How a nanobody meets an Hpt domain, one mutation at a time

The target is an Hpt domain-containing protein from the bacterium Hoeflea, and the sequence below may be only one domain of it. Hpt domains typically relay phosphoryl groups in bacterial signaling. The binder is a nanobody, a single antibody domain that usually grips its target with three loops, CDR1, CDR2 and CDR3. Residues in both chains are numbered sequentially, not by an antibody scheme.

Target sequence: MASQPKSVDKLDQLPDEAQNRIAQLRLLFVARCKENLIQIRQVLDDRAAANGPMTQDPSLIKLAHSLAGASAIFGYKDLGRTAFKLESTLREVNYPEADFTQAVEDLIEQLTALD

Starting binder sequence: EVQLQASGGGLVQAGGSLRLSCAASGRTPLISVVAWFRQAPGKEREFVTAIGLSSGKTSYTDSVKGRFTISRDNAKNTVYLEMNSLKPEDTAVYYCATKRVGSSGRVSDPLGYDYWGQGTQVTVSS

Predicted complex (target, then binder):
């Protein structure tokens, strides 16, 4: 029965002023994620209407990369992993459409549910 | 899974108007484009119009440009088709369909659509 340092406890150990500021920054991050969701959906609409090559993939890569980095900074590990998975899929040569669809749907569901 | 319900069809005289509705339910955050297709007796299902649910971008087949208007109400998860100056050749069963957010391909290709509503009959008498 080993005791572990409590990872969440770093926030709880800070003075109240610092805890309040971190909570405010987290709310701002969540708001930016919701803005990113809007941008991602618009790029996906353009992709769904495109004839021919996936010319929107570079835009999706940039959005996914930025989201993964920001999620890591604020400790949203599942969101970060999901965004990284989408980016990684898009960078594969001849990625399967089913893999792309699953990665995109996972990201949208996490962003939609984010609080 | 997404369910689509098309409604608003009917009988109308040439030159008249109708408004069709396509209501979506289920996992609606995971759909991107809604399109209307139509199928006249003895003919293949053909593309009429589409709208991107997030972008608002529209496309129309040439024969309906200027007469039909597609619109969306995302709060109600509903897409509308306003049909004006109707002609007998517009007589068909009208179907709404949608794509998953990760889908690609031509908006006019019915094989690219993952979910289809039941049809609603539009009959234009001369």

The site is mostly helical, with one loop running from Ala50 to Met54. It mixes charges of both signs: Asp45, Asp46, Glu97, Glu105 and Glu109 are acidic, while Arg41 and Arg47 are basic. Between them lie small or greasy residues such as Ala48, Ala49, Val104 and Ile108.

In the starting model, binder Arg27 and Arg100 form salt bridges with target Glu109 and Glu105, and binder Lys57 pairs with target Asp46. CDR2 backbone hydrogen bonds reach Asp45, while binder Leu30 and Val101 cover greasy ground around Ile108. Structures and outcomes here are all computed, not measured, so experiments could tell a different story. Each trial is compared with the reference, the best design so far, which at first is the starting design.

Trial 1. After Ser32Arg + Arg106Phe, in CDR1 and CDR3, does the binder bind the target more or less avidly?

Prediction: Much less avidly, it seems, so the reference stays. Ser32 had only light contact with target Asp45 and Ala48, while Arg106 lay against Asn51. The model can't place the new version reliably, so there are no new contacts to read. Both replacements are large changes in character, and the pair doesn't show which does the harm.

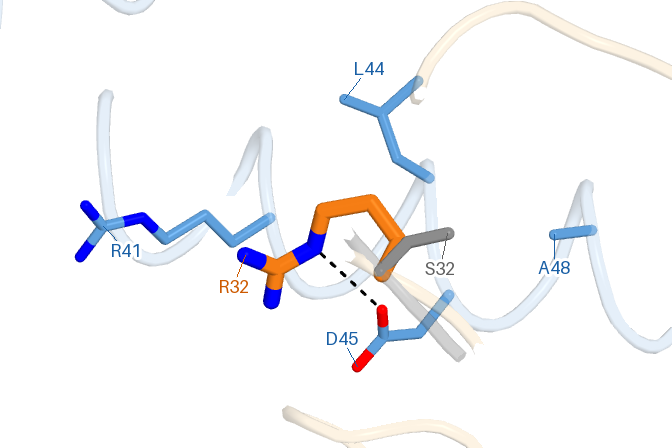
Ser32Arg in close-up, with the old side chain in gray, the new one in orange and target residues Arg41, Leu44, Asp45 and Ala48 in blue. In every panel, a dashed line is a polar contact in that particular model; the text follows the consensus of the predictions, so the two can differ.

Trial 2. Does the Gly105Thr variant, changed in CDR3, bind the target more tightly than the reference does?

Prediction: No, less tightly, and the reference is kept. Gly105 sits lightly against the target's Ala48 to Asn51 stretch. With threonine there, the model no longer settles on a dependable arrangement. A likely reason is bulk: glycine has no side chain, and threonine adds a branched one beside the target surface.

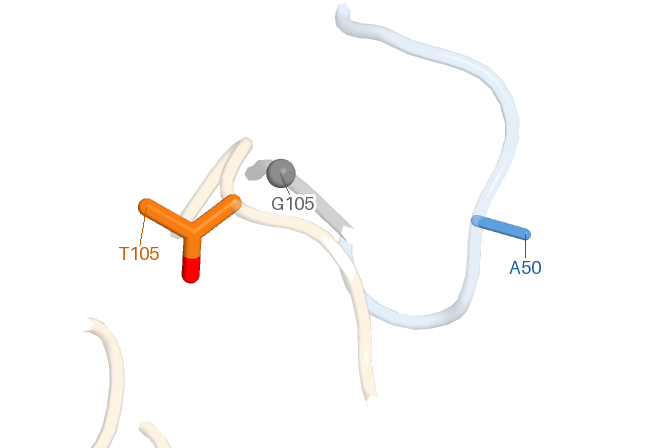
Gly105Thr in close-up, with target residue Ala50.

Trial 3. Does the Ile31Glu variant, changed in CDR1, represent an improvement in binding to the target?

Prediction: No, a large regression, so the reference doesn't change. Ile31 only grazes target Arg41, and the mutant has no trustworthy pose to compare. Glutamate's negative charge might be expected to suit a nearby arginine, so simple charge matching doesn't account for this result. The contacts leave it unexplained.

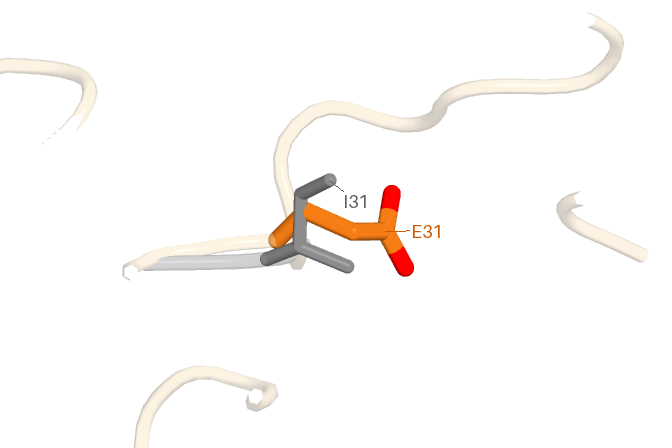
Ile31Glu in close-up; no target residue is close enough to be drawn.

Trial 4. What happens to binding if we go with Gly105Met, at the CDR3 glycine beside Ala48 to Asn51?

Prediction: Binding gets much weaker, and the reference stands. Glycine's light contact with that stretch gives way to a model too uncertain to interpret. Methionine is long and greasy, unlike threonine, yet it also brings bulk to a place that had none, which is probably the problem.

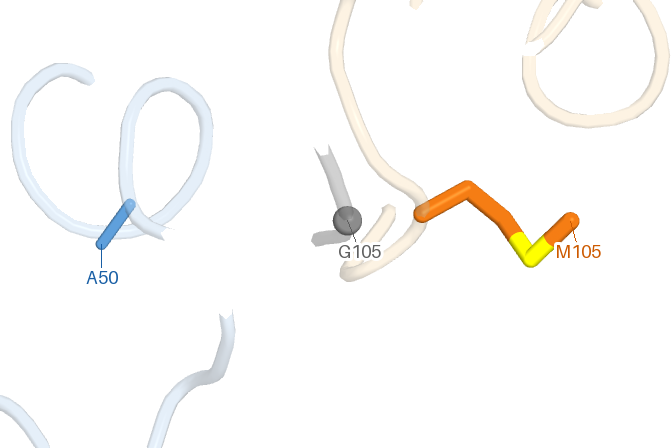
Gly105Met in close-up, with target residue Ala50.

Trial 5. Does Gly105Asn, a polar choice at the same CDR3 position, sacrifice binding strength?

Prediction: Yes, strength is sacrificed, and the reference remains. Asparagine can hydrogen bond, but no reliable pose shows it doing so here. The glycine's slight contacts with Ala48 to Asn51 are again replaced by uncertainty. Added size remains the simplest inference, since polarity brings no visible benefit.

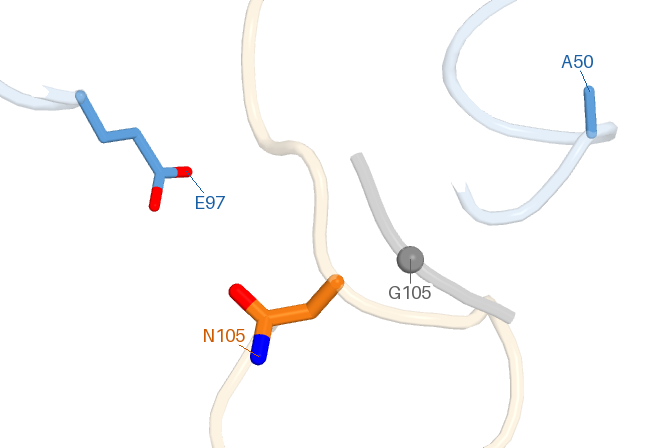
Gly105Asn in close-up, with target residues Ala50 and Glu97.

Trial 6. After Leu53Trp, in CDR2, does the binder bind the target more or less avidly?

Prediction: More avidly, it seems, and this variant becomes the reference. Residue 53 holds target Asp45 through a backbone hydrogen bond both before and after. Elsewhere, binder Ser32 gains a hydrogen bond to Asp45 and Lys99 now rests on Ala48, while Ser54 loses contact with Gln42 and Val101 with Ile108. The tryptophan ring makes no listed contact of its own, so the contacts don't clearly explain the gain.

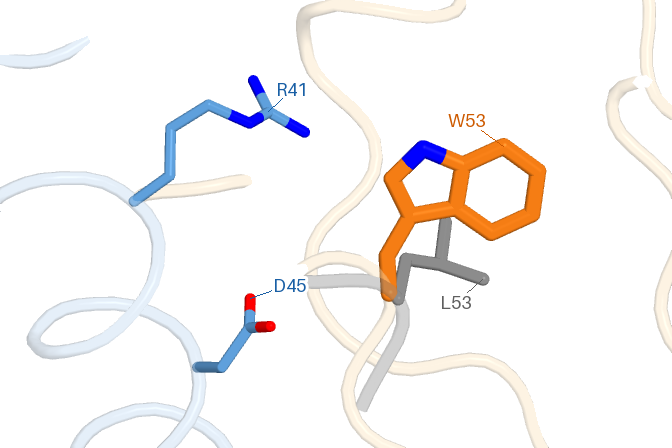
Leu53Trp in close-up, with target residues Arg41 and Asp45.

Trial 7. Does the Ser55Tyr + Gly102Tyr variant, changed in CDR2 and CDR3, bind the target more tightly than the reference does?

Prediction: No, much less tightly, so the reference is unchanged. Ser55 touches target Asp45 and hydrogen bonds to it through its backbone; Gly102 does the same with Arg47. Neither tyrosine can be placed with confidence. Two large rings arriving where small residues sat may crowd the interface, but the pair can't say which one matters more.

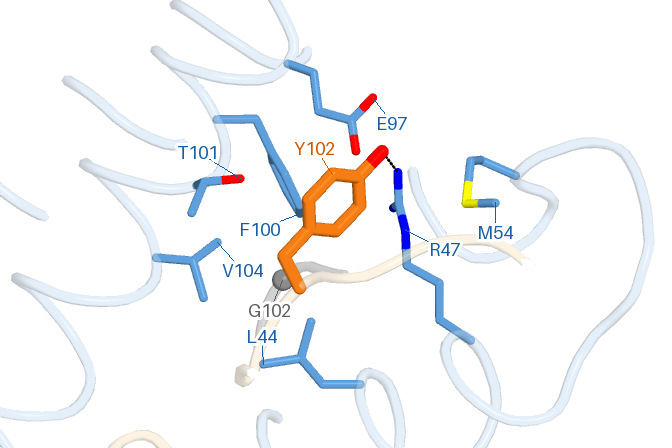
Gly102Tyr in close-up, with target residues Leu44, Arg47, Met54, Glu97, Phe100, Thr101 and Val104.

Trial 8. Does the Gly105Ser variant, the smallest side chain yet at this CDR3 position, represent an improvement in binding to the target?

Prediction: No, a large regression, and the reference holds. Gly105 had a backbone-to-backbone hydrogen bond with target Ala50. Ser105 loses it and only skims Ala48, and Trp53 loses its bond to Asp45. Binder Ser104 does gain a hydrogen bond to Glu97. Even a small side chain seems to disturb the close backbone contact here.

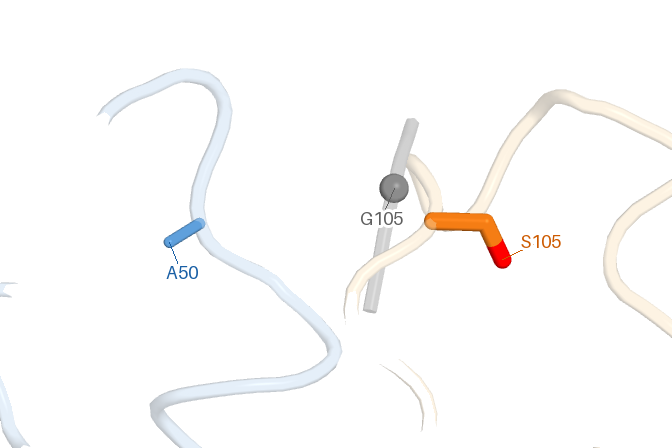
Gly105Ser in close-up, with target residue Ala50.

Trial 9. What happens to binding if we go with Ser104Arg, next door in CDR3?

Prediction: It improves, and the variant becomes the reference. Ser104 had lain only against target Arg47. Arg104 also covers Met54, and its side chain hydrogen bonds to the backbone of Gly52. It does place one positive charge near another, at Arg47. The longer side chain's reach over the target loop probably outweighs that cost.

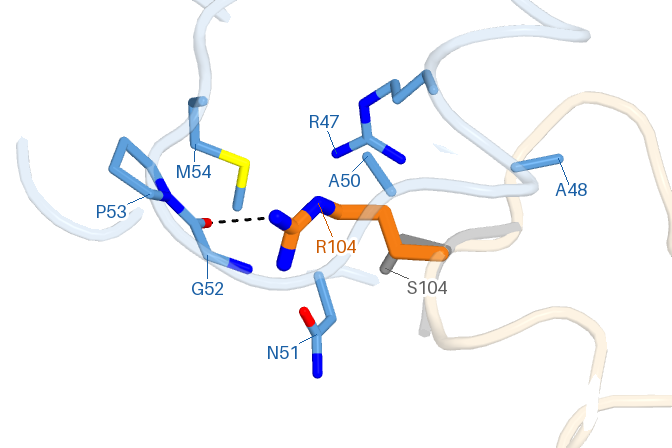
Ser104Arg in close-up, with target residues Arg47, Ala48, Ala50, Asn51, Gly52, Pro53 and Met54.

Trial 10. Does Thr28Leu + Ser103Gly, in CDR1 and CDR3, sacrifice binding strength?

Prediction: Yes, a great deal of strength is sacrificed, so the reference stays put. Both original residues are marginal: Thr28 is near target Arg41, and Ser103 is near Arg47 and Ala48. The mutant yields no dependable pose. Such slight contacts don't explain so large a loss, and the two mutations can't be separated.

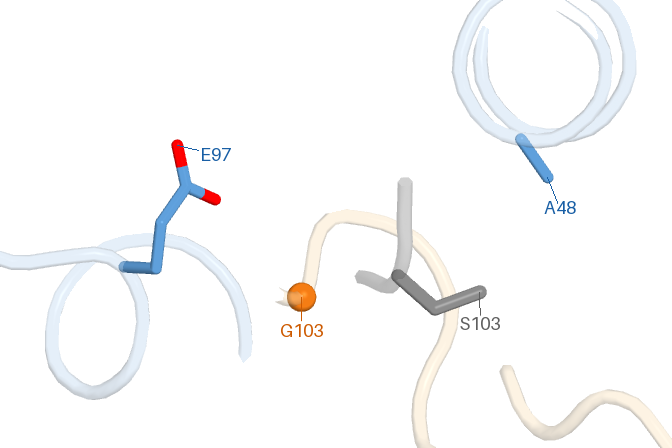
Ser103Gly in close-up, with target residues Ala48 and Glu97.

Trial 11. After Pro29Arg + Arg100His, in CDR1 and CDR3, does the binder bind the target more or less avidly?

Prediction: More avidly, it seems, and the pair is carried forward as the new reference. Arg29 keeps the backbone hydrogen bond to target Arg41 and the contact with Thr112, then adds a salt bridge with Glu109 and contact with Ile108. His100 swaps a salt bridge with Glu105 for a hydrogen bond. Binder Ser32 loses its hydrogen bonds to Leu44 and Asp45, while Ser55 gains one to Asp45. With gains and losses mixed, neither mutation can claim the credit.

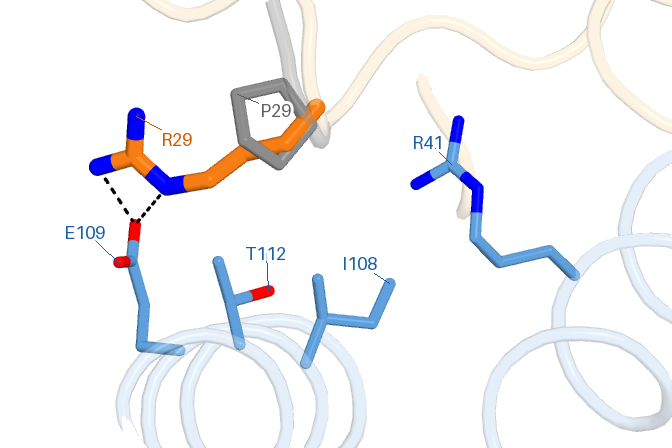
Pro29Arg in close-up, with target residues Arg41, Ile108, Glu109 and Thr112.

Trial 12. Does the Gly102Ser variant, changed in CDR3, bind the target more tightly than the reference does?

Prediction: Yes, more tightly, and it becomes the reference. The backbone hydrogen bond to target Arg47 survives. Ser102 adds a hydrogen bond to Thr101 and contact with Phe100, while binder Ser54 loses a hydrogen bond to Arg41. A small polar side chain probably suits this spot because it can bond to Thr101 without adding much bulk.

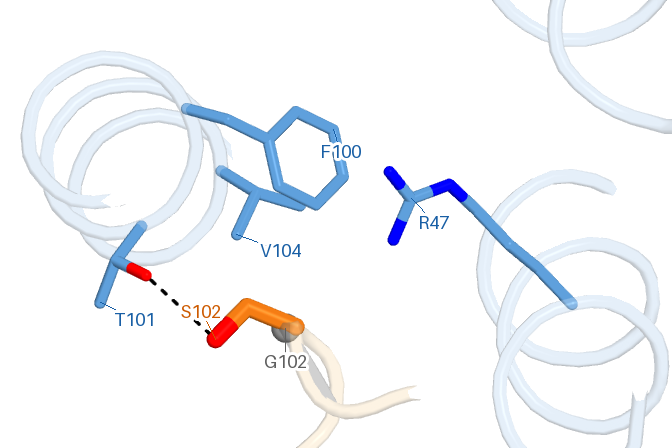
Gly102Ser in close-up, with target residues Arg47, Phe100, Thr101 and Val104.

Trial 13. Does the Ser55Tyr variant, now tested alone in CDR2, represent an improvement in binding to the target?

Prediction: No, a regression, and the reference is retained. Ser55 bonds to target Asp45 through both backbone and side chain. Tyr55 keeps the backbone bond but turns its side chain's hydrogen bond to Asp46, and binder Lys57 loses its salt bridge with that same aspartate. The larger tyrosine probably disrupts a compact, polar arrangement.

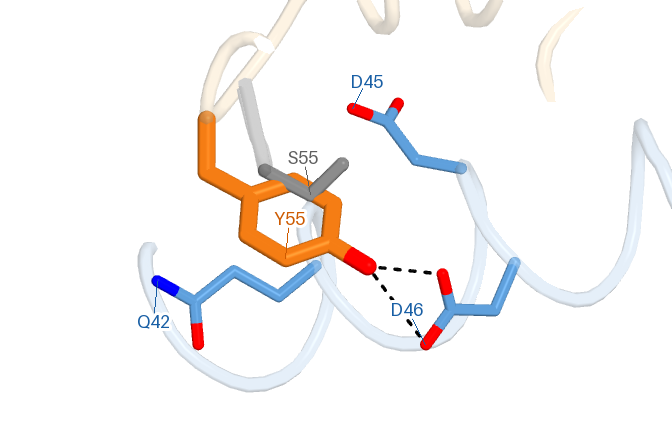
Ser55Tyr in close-up, with target residues Gln42, Asp45 and Asp46.

Trial 14. What happens to binding if we go with Arg104Trp + Val107Leu, both in CDR3?

Prediction: Nothing really; it's roughly unchanged, and the reference stays. Trp104 gives up the arginine's hydrogen bonds to the backbone of target Gly52 and Pro53, but lies broadly across Arg47, Ala48 and Asn51 to Pro53. Leu107 still rests on Ala49, as valine did. Broad aromatic contact may make up for the lost hydrogen bonds, though the two mutations could also be offsetting each other.

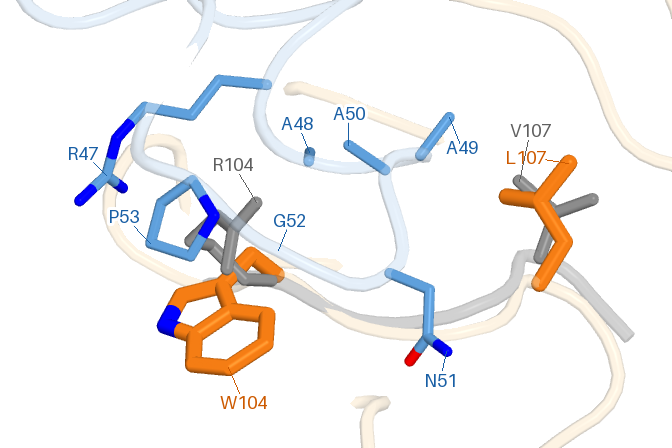
Arg104Trp and Val107Leu in close-up, with target residues Arg47, Ala48, Ala49, Ala50, Asn51, Gly52 and Pro53.

Trial 15. Does Arg29Asp, a reversal of charge in CDR1, sacrifice binding strength?

Prediction: No, strength is about preserved, and the reference carries on. Asp29 keeps the backbone hydrogen bond to target Arg41 but loses the salt bridge with Glu109 and the contacts with Ile108 and Thr112. Binder Arg27 loses its own salt bridge with Glu109 too. The contacts don't explain why so much can go at so little predicted cost.

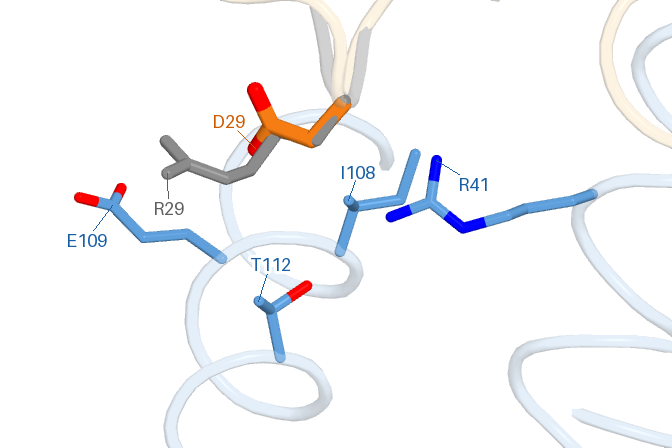
Arg29Asp in close-up, with target residues Arg41, Ile108, Glu109 and Thr112.

Trial 16. After Ser103Lys, in CDR3, does the binder bind the target more or less avidly?

Prediction: Less avidly, it seems, so the reference is kept. Ser103 lightly meets target Arg47 and Ala48. Lys103 also comes near Glu97 but forms no salt bridge with it, while binder Arg29 loses contact with Ile108 and Arg104 with Ala50. Bringing another positive charge close to Arg47 is a plausible drawback.

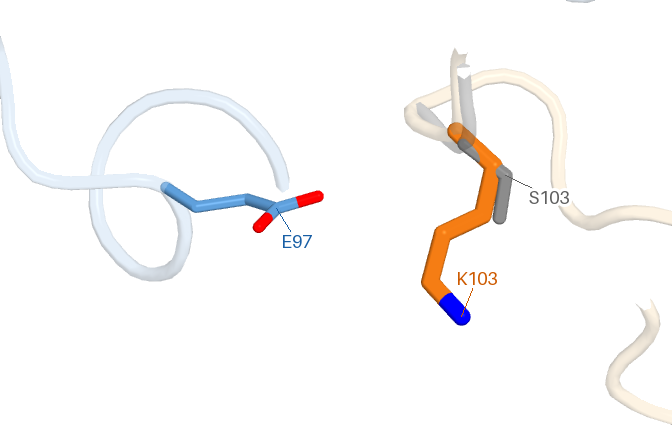
Ser103Lys in close-up, with target residue Glu97.

Trial 17. Does the Ser32Tyr variant, changed in CDR1, bind the target more tightly than the reference does?

Prediction: No, much less tightly, and the reference is unchanged. Ser32 sits lightly beside target Leu44, Asp45 and Ala48. Tyrosine leaves the model without a firm pose. Its size is the likeliest trouble, as serine occupies the spot with little to spare.

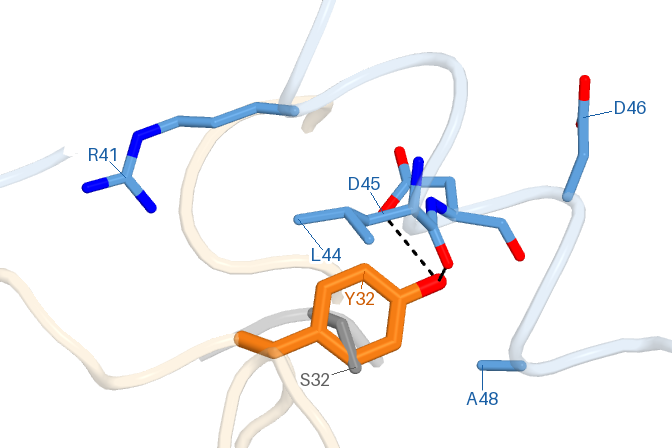
Ser32Tyr in close-up, with target residues Arg41, Leu44, Asp45, Asp46 and Ala48.

The overall best is therefore the design from trial 12, which carries Leu53Trp, Ser104Arg, Pro29Arg, Arg100His and Gly102Ser. It is predicted to bind far better than the starting design.

Best binder sequence: EVQLQASGGGLVQAGGSLRLSCAASGRTRLISVVAWFRQAPGKEREFVTAIGWSSGKTSYTDSVKGRFTISRDNAKNTVYLEMNSLKPEDTAVYYCATKHVSSRGRVSDPLGYDYWGQGTQVTVSS

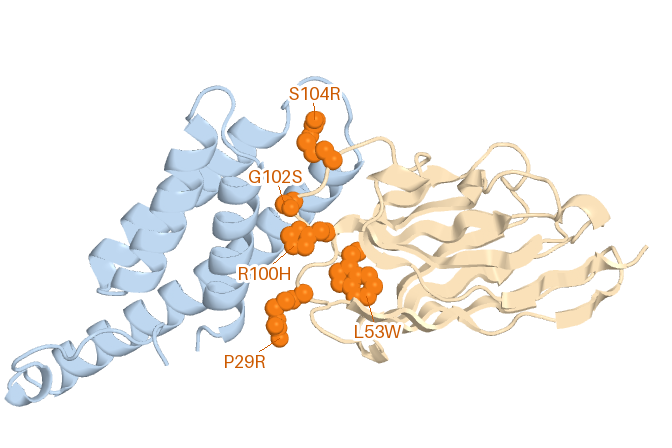
The whole complex, with the target in pale blue, the binder in pale orange and the side chains that differ from the start as orange spheres.

What does this target want from a binder? The predictions favor small residues where the chains run close. Position 105 should stay glycine, since threonine, methionine, asparagine and serine are all predicted to weaken binding. Serine is the better choice at 55, where tyrosine alone does worse, and at 32, where tyrosine alone does much worse. At 102, serine beats glycine by reaching Thr101; tyrosine failed there only alongside Tyr55, so its own effect is unknown.

Longer side chains belong at 104, facing the Ala50 to Met54 loop. Arginine improves on serine there, and tryptophan holds level when paired with Leu107. Tryptophan is favored at 53, though the contacts don't say why.

Charge matters, but less simply than it looks. Binder Arg27 and Lys57 meet acidic target residues, and position 100 reaches Glu105 as either arginine or histidine. Yet position 29 does about equally well as arginine or aspartate, so its salt bridge looks dispensable; what both share is the backbone bond to Arg41. The predictions also advise against glutamate at 31 and lysine at 103. The losses from Leu28 with Gly103, and from Arg32 with Phe106, remain unassigned within each pair.